Nanobody substitutions against a bacterial deoxyuridine 5'-triphosphate nucleotidohydrolase

Target sequence: MEQKQVKLMDIALARSGDKGNGSNVGVIARSPEIYAFLDKELTAARVADHFSEIALGGVTRYDLPNLNAFNFLLEESLGGGGTETLITDAQGKVHGLALLHMEVNIDESLLSTIKHD

Starting nanobody, numbered sequentially along the chain: QVQLVESGGGLVQAGGSLRLSCAASGLDLDFSLMGWFRQAPGKEREFVAAIIGADFTDYADSVKGRFTISRDNSKNTQYLQMNSLKPEDTAVYYCAAAEIFSGVDPSSFDYWGQGTQVTVSS

This is the structural model for those sequences.
């Protein structure tokens, strides 16, 4: 099977926003087969590594398997640490864009499962 | 300003069909979780169906196989096709939307329509 390096934006859609003391990033796989891949590859730990400087409170992944989607809660420091990294609407939108630039290695055959938008 | 406007409700005999529409404005359907809820008198508002992404759908067990949620992004509108209607389906049906999704319970939805009455006679 041939592996290909892609960015998350090639295989998923993402949207982020502000939820109190943390940022939420919704991720929607572009196909059910891509969802199954991301279920194994896009772990809370891997997302935490990607955001290591800003998700100091950790990352929690919530699954919406019937909708082929995830919600990642990025728990940043509670007001007392890294004050420039406190969540705002603008910073929340940056987190969604930054997540979409994450690189993953995927079987090339899974790319053919993506339907046209 | 986000607005959701339902239409297509009415009176129908058991076994019949109705199609509900929800026209959305001020909302990007590509990233939004869209859904339908219903509320019968004296009961809590309950989940009916949701749609997101590449038309991924979820349904309450009570309507699975009978109802179909869909959308037409060119018209910024979602639909609920209701087939094989039963008197138990009688309720006010609400269109709902969330830009930042976390689930399909009512508290996960930010925007609501005013509702459209569906009445199924025996």
């Amino acid at each position: 099977m041939e592996q290909k390096q892609v960015k998350l934006m090639d295989i998923a859609l993402a949207r982020s926003g502000d939820k109190g003391n943390g940022s939420n990033v919704g991720v929607i796989a572009r196909s059910p087969e891509i969802y199954a891949f991301l279920d194994k590859e896009l772990t809370a730990a891997r997302v935490a590594d990607h955001f290591s400087e800003i998700a100091l409170g950790g990352v929690t992944r919530y699954d919406l398997p019937n909708l082929n989607a995830f919600n990642f809660l990025l728990e940043e420091s509670l007001g007392g640490g890294g004050t420039e990294t406190l969540i705002t609407d603008a910073q929340g939108k940056v987190h969604g864009l930054a997540l979409l630039h994450m690189e993953v290695n995927i079987d090339e055959s899974l790319l053919s499962t993506i339907k046209h938008d | 300003q986000v607005q959701l406007v339902e239409s297509g409700g009415g009176l129908v005999q058991a076994g019949g069909s109705l199609r509900l529409s929800c026209a959305a404005s001020g909302l990007d359907l590509d990233f939004s979780l869209m859904g339908w809820f219903r509320q019968a008198p004296g009961k809590e508002r309950e989940f009916v169906a949701a749609i997101i992404g590449a038309d991924f759908t979820d349904y309450a067990d009570s309507v699975k196989g009978r109802f179909t949620i869909s959308r037409d992004n060119s018209k910024n509108t979602q639909y609920l096709q209701m087939n094989s209607l039963k008197p138990e389906d009688t309720a006010v049906y609400y269109c709902a939307a969330a830009e930042i999704f976390s689930g399909v319970d009512p508290s996960s939805f930010d925007y609501w329509g005013q509702g459209t009455q569906v009445t199924v006679s025996s």

The structures and all effects on binding are computed from a modelled interface, not measured.

1. In the starting nanobody, CDR2 residue F56 packs against target I28, S31, P32, L67 and N68, and CDR3 residue I100 against target S16, G17 and K19. What do F56G and I100T do? Prediction: Binding is reduced. Both new residues only graze the target, and binder F31 loses target A14. The smaller side chains probably bury too little nonpolar surface. The starting design remains the template, the best so far and the basis for the next candidate.

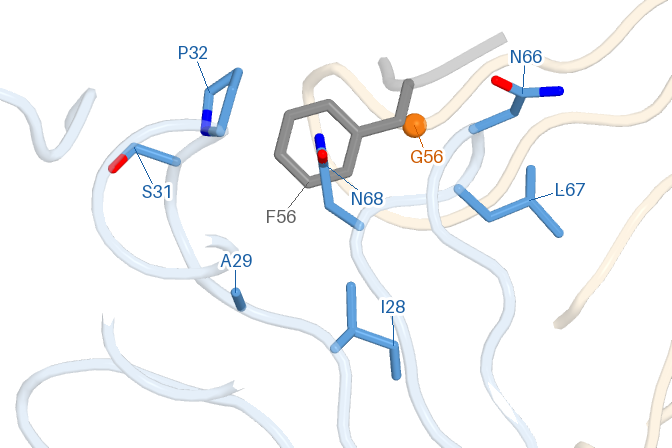
F56G, with the old side chain in gray, the new residue in orange, and target residues including I28, P32 and L67 in blue. Each close-up shows one of several predicted models, with close polar atoms joined by dashes; the text goes by what most predictions agree on, which may be fewer bonds.

2. Binder L33 in CDR1 lightly touches target L67, while E99 in CDR3 forms a salt bridge with target R15. How does a candidate with L33W and E99G fare? Prediction: The modelled interface deteriorates sharply, leaving no reliable binding pose. Tryptophan may be too bulky here, and glycine cannot pair with arginine, so either could be responsible.

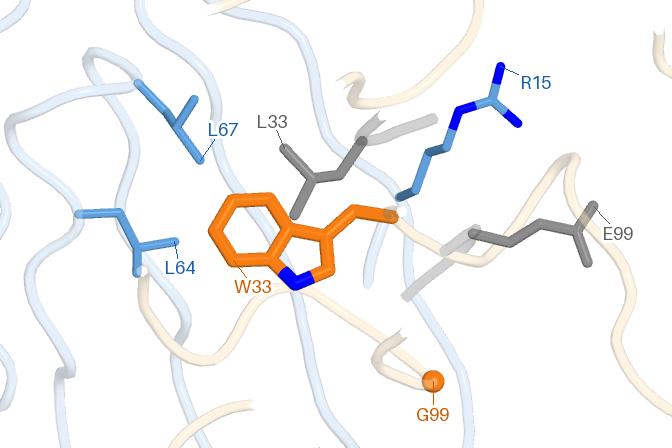
L33W and E99G with target R15, L64 and L67.

3. Binder D58 in CDR2 hydrogen-bonds to target N66 and packs against the helical N66 and L67. What if D58K is combined with I100G, at the residue lying on target S16, G17 and K19? Prediction: Affinity is expected to fall steeply. The nanobody has no convincing placement. Lysine cannot accept a hydrogen bond as aspartate does, and glycine offers no side chain for packing, so two anchors may be lost together.

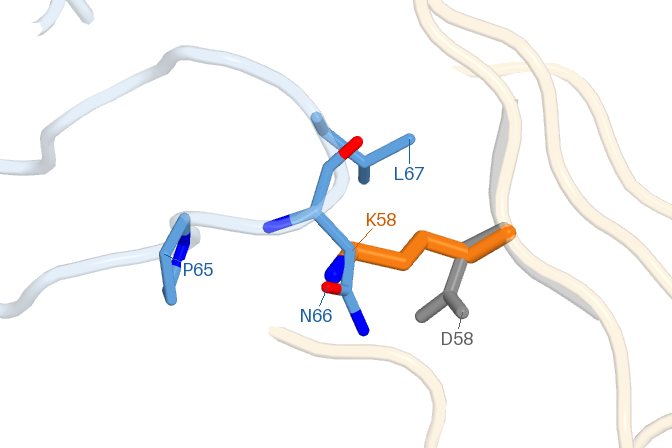
D58K laid onto the template's pose, beside target P65, N66 and L67.

4. Binder D28 in CDR1 just reaches target R15, and D58 bonds to target N66. What follows from D28L with D58G? Prediction: The pair is predicted to destabilize the complex severely, and no dependable pose emerges. Losing the bond to N66 is a plausible cause, although removing a negative charge near R15 could also contribute.

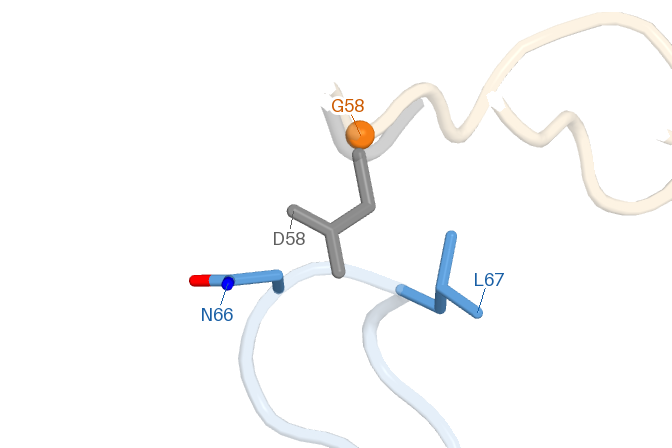
D58G laid onto the template's pose, beside target N66 and L67.

5. Binder F31 in CDR1 rests on the target strand at L13, A14 and R15, and F56 covers the patch around target I28 and L67. What is the effect of F31D and F56N? Prediction: They are predicted to weaken binding. D31 makes a salt bridge with target R15 but leaves L13 and A14, while N56 keeps only target L67, hydrogen-bonding to its backbone. The new polar bonds apparently do not repay the lost aromatic packing.

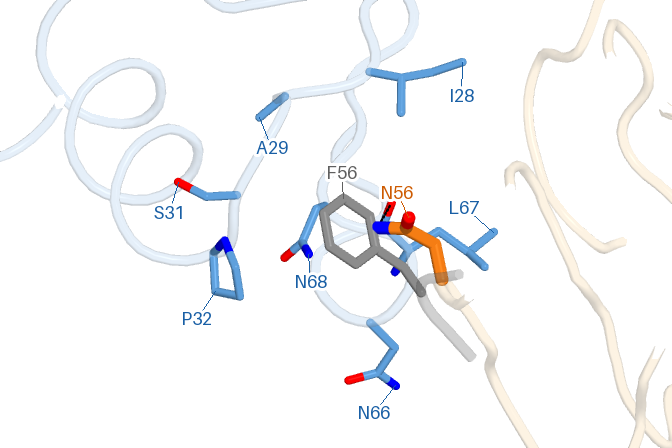
F56N with target I28, P32, N66, L67 and N68.

6. In CDR3, binder S102 brushes target L64 and N71, and G103 brushes L64. How do S102G and G103N affect the complex? Prediction: Binding is reduced. Both positions keep their faint contacts, while binder I100 gains target R15 and binder F101 gains a backbone hydrogen bond to target N71. These contacts do not explain the decline; moving the glycine may change the loop's preferred shape.

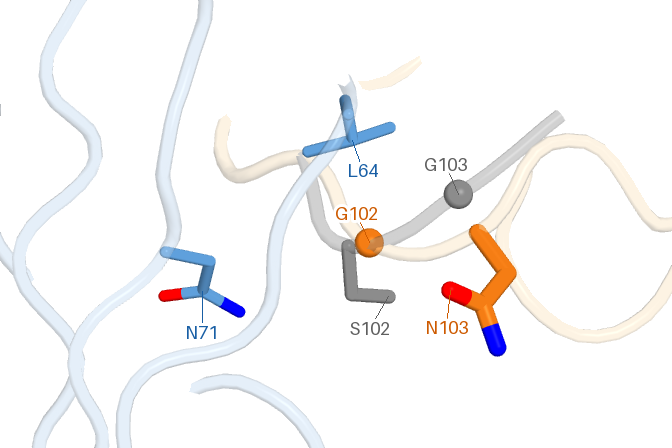
S102G and G103N with target L64 and N71.

7. Binder I52 in CDR2 packs on target I28 and L67, which F56 also covers. What happens with I52L and F56G? Prediction: The modelled interface improves, and this candidate becomes the template. L52 keeps both hydrophobic partners, and G56 only skims target N66 to N68. Binder T57 gains a backbone-to-backbone hydrogen bond with target N66, and binder I100 reaches target R15. CDR2 may settle closer to the helix, though F56G also appears in candidate 1, so its value seems to depend on its companion.

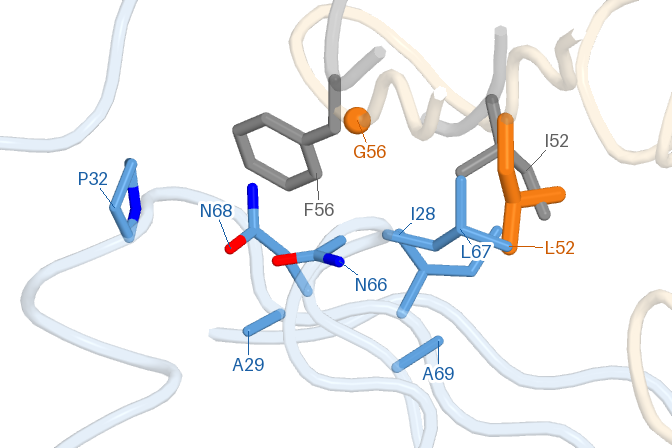
F56G and I52L with target I28, N66, L67 and N68.

8. Binder T57 now shares that backbone bond with target N66, and L33 has slight contact with target L67. What do L33Y and T57N bring? Prediction: Affinity is expected to drop greatly, with no trustworthy pose. As in candidate 2, an aromatic ring at position 33 may crowd the interface. Asparagine could also alter the backbone at 57.

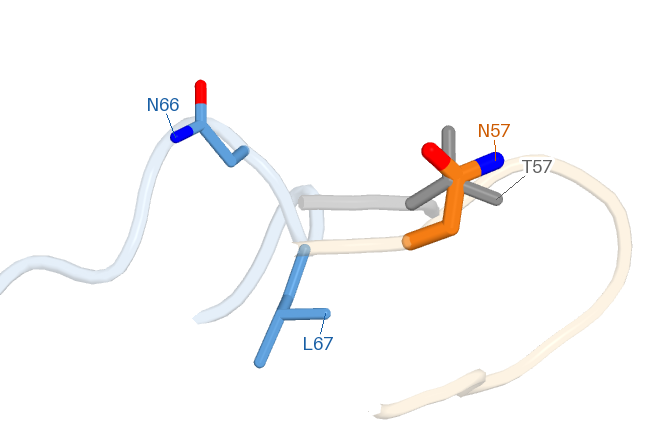
T57N with target N66 and L67.

9. Binder F101 lies across target G26, V27, I28, L64 and A69, and G103 grazes L64. What comes of F101W and G103I? Prediction: Binding is essentially unchanged, and the template is kept. The pose shifts: W101 moves onto target R15, S16, G17 and N24, I103 packs on L64, and both make backbone hydrogen bonds to N71. Binder I100 takes over target G26 and I28, while binder F31 loses target L13. The rearrangement seems to trade one set of contacts for a comparable one.

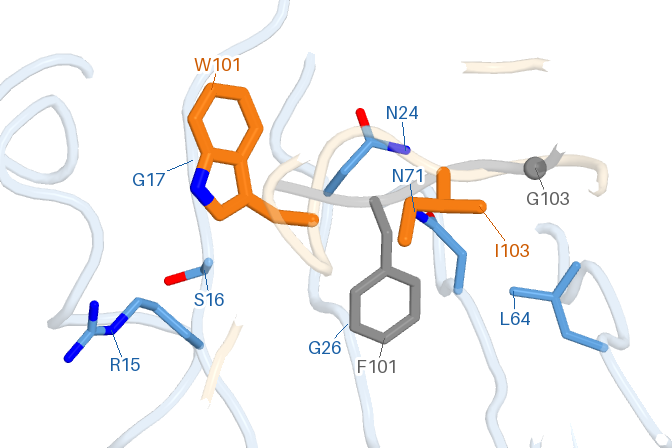
F101W and G103I with target R15, S16, G17, N24, L64 and N71.

10. Binder D58 still engages target N66 and L67, and G103 sits lightly against target L64. How does the template respond to D58G and G103M? Prediction: These substitutions are predicted to weaken binding drastically. No credible pose remains. A large residue at 103 is tolerated in candidate 9, albeit alongside F101W, so suspicion falls more on losing the aspartate and its hydrogen bond.

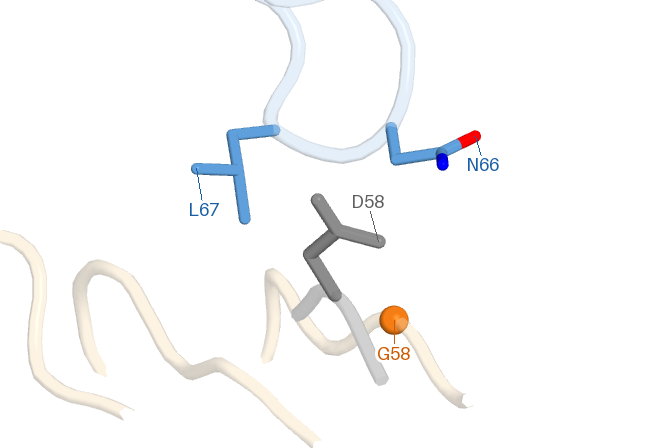
D58G with target N66 and L67.

11. Binder G56 skims target N66, L67 and N68, and D110 in CDR3 forms a salt bridge with K19 in a target loop. What about G56A with D110G? Prediction: The modelled interface deteriorates badly, and the nanobody's position becomes uncertain. Glycine at 110 cannot keep the charge pair, and even a methyl group at 56 might disturb the fit of CDR2. Their effects cannot be separated.

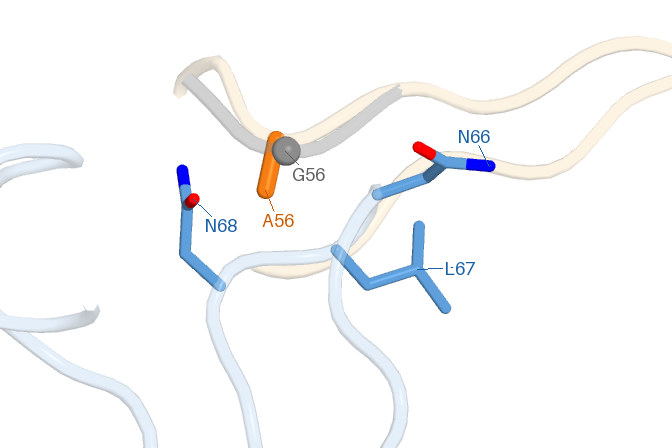
G56A laid onto the template's pose, beside target N66, L67 and N68.

12. Binder L52 sits on target I28 and L67, while S108 in CDR3 has marginal contact with target K19. What results from L52V and S108Q? Prediction: Binding stays about level, so the template stands. V52 retains both partners, and Q108 makes a backbone hydrogen bond to K19. Binder D55 gains target P32 and binder E99 bridges to target R15, but binder F101 loses target G26, I28 and A69. Gains and losses appear to cancel.

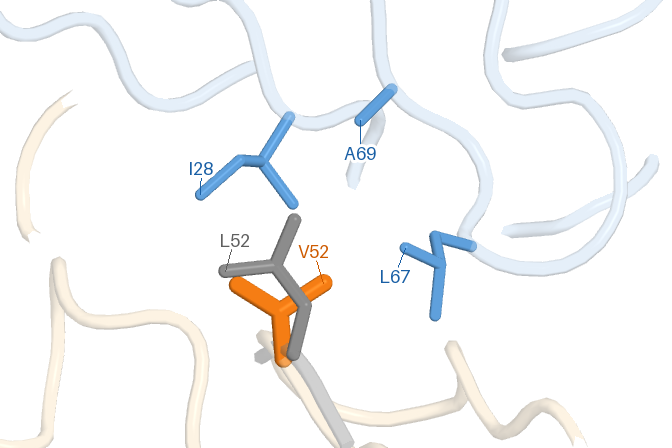
L52V with target I28, L67 and A69.

13. Binder L52 contacts target I28 and L67, and D58 hydrogen-bonds to target N66. What if L52I restores the original isoleucine alongside D58K? Prediction: The pair is expected to reduce affinity heavily. I52 keeps the same partners, whereas K58 rests on N66 without the hydrogen bond and loses L67. Gains elsewhere, including binder E99 pairing with target R15, do not compensate. The lysine is the likelier cause, since every candidate lacking D58 fares poorly.

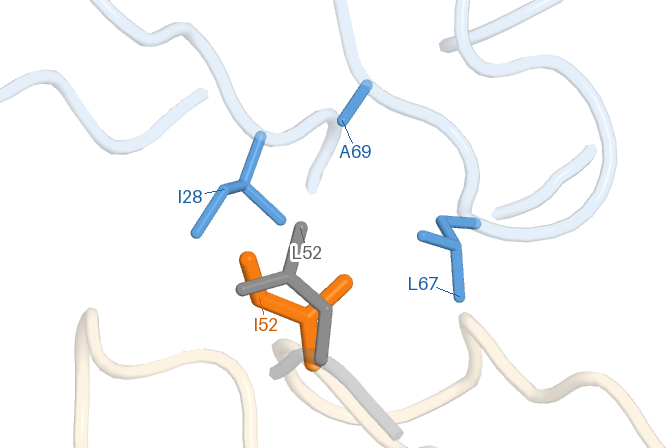
L52I with target I28, L67 and A69.

14. Neither binder S32 in CDR1 nor A54 in CDR2 touches the target consistently. What do S32A and A54F do? Prediction: They are predicted to stabilize the complex, and this candidate becomes the template. A32 still has no steady contact, but F54 packs on target L13, I28, A29 and R30. Binder T57 loses its bond to target N66, and binder I100 loses target G17. Covering a largely nonpolar patch with the ring probably outweighs these losses, although S32A may contribute indirectly.

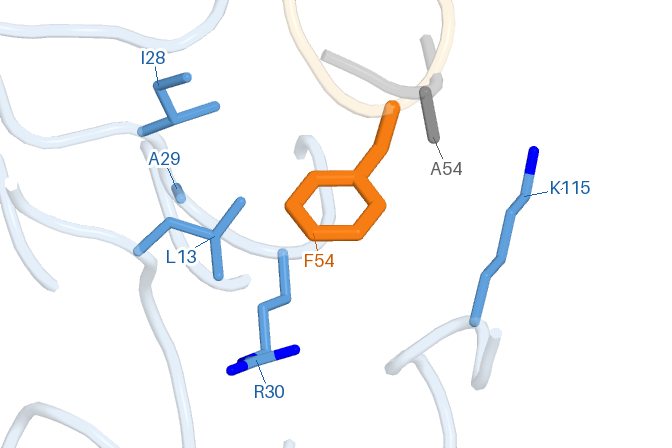
A54F with target L13, I28, A29 and R30.

15. Binder A50 in CDR2 grazes target L67. F101 covers target G26, V27, I28, L64 and A69, with a backbone hydrogen bond to N71. How do A50Y and F101T fare? Prediction: Binding is greatly reduced, and no reliable pose is found. Threonine is probably too small and polar for this hydrophobic strand surface, and tyrosine may not fit beside L67.

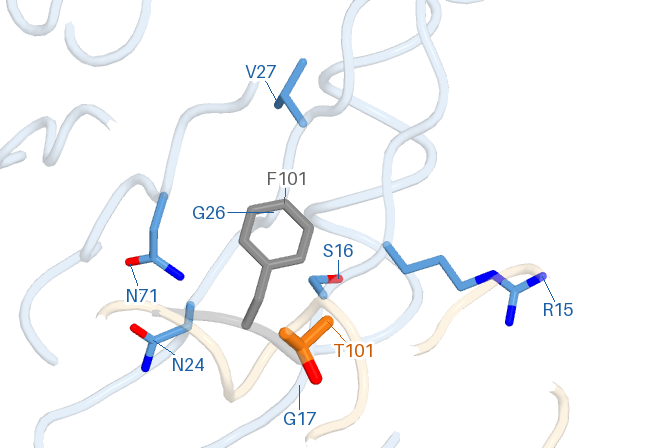
F101T laid onto the template's pose, with target residues including G26, V27 and N71.

16. Binder F54 occupies the patch from target L13 to I28, A29 and R30, and S108 just touches target K19. What is the effect of F54L and S108R? Prediction: The substitutions are predicted to destabilize the complex strongly, leaving its geometry unresolved. Leucine may cover the patch less well than a flat ring, and arginine could repel K19.

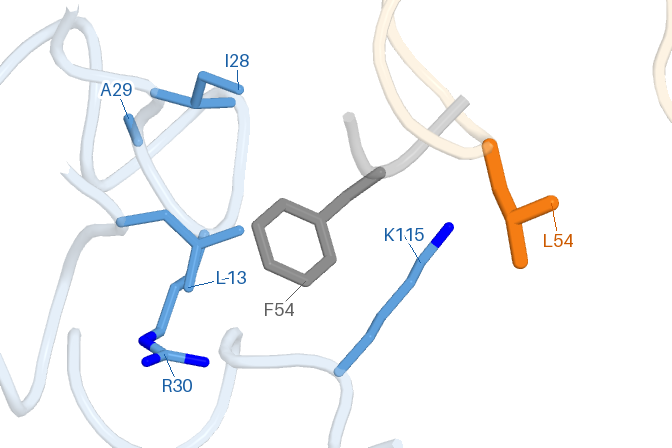
F54L laid onto the template's pose, beside target L13, I28, A29 and R30.

The best design is candidate 14, which carries S32A, I52L, A54F and F56G and is predicted to bind far better than the starting nanobody.

Final sequence: QVQLVESGGGLVQAGGSLRLSCAASGLDLDFALMGWFRQAPGKEREFVAAILGFDGTDYADSVKGRFTISRDNSKNTQYLQMNSLKPEDTAVYYCAAAEIFSGVDPSSFDYWGQGTQVTVSS

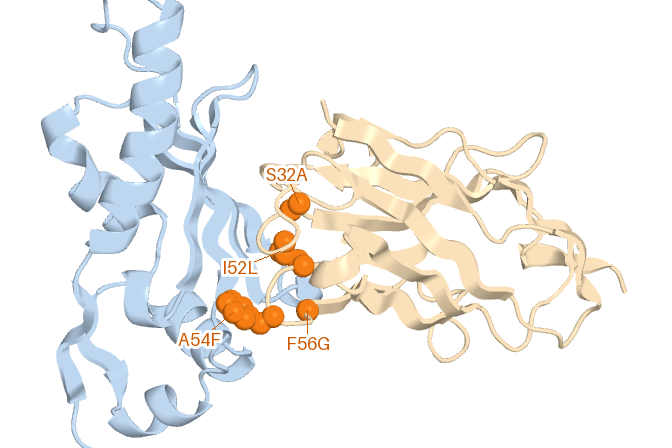
The final complex, with the target in pale blue, the binder in pale orange and side chains that differ from the start as orange spheres.

What does this target want from a binder? The predictions favor hydrophobic coverage of the strand surface around target I28, which binder F31, L52, F54 and F101 all touch in the final design. Aromatic rings suit positions 31, 54 and 101, and a medium aliphatic side chain suits 52, with glycine at 56 accompanying the leucine. Binder I100 adds packing along target R15, S16 and K19.

Around this core, the predictions favor aspartates: binder D58 hydrogen-bonds to target N66, while D28 and D110 pair with target R15 and K19. They disfavor replacing D58 with glycine or lysine, placing bulky aromatics at 33 or 50, shrinking the residues at 100 and 101, and putting arginine near target K19. Because substitutions always come in pairs here, each preference is an inference, with the most consistent support for keeping D58.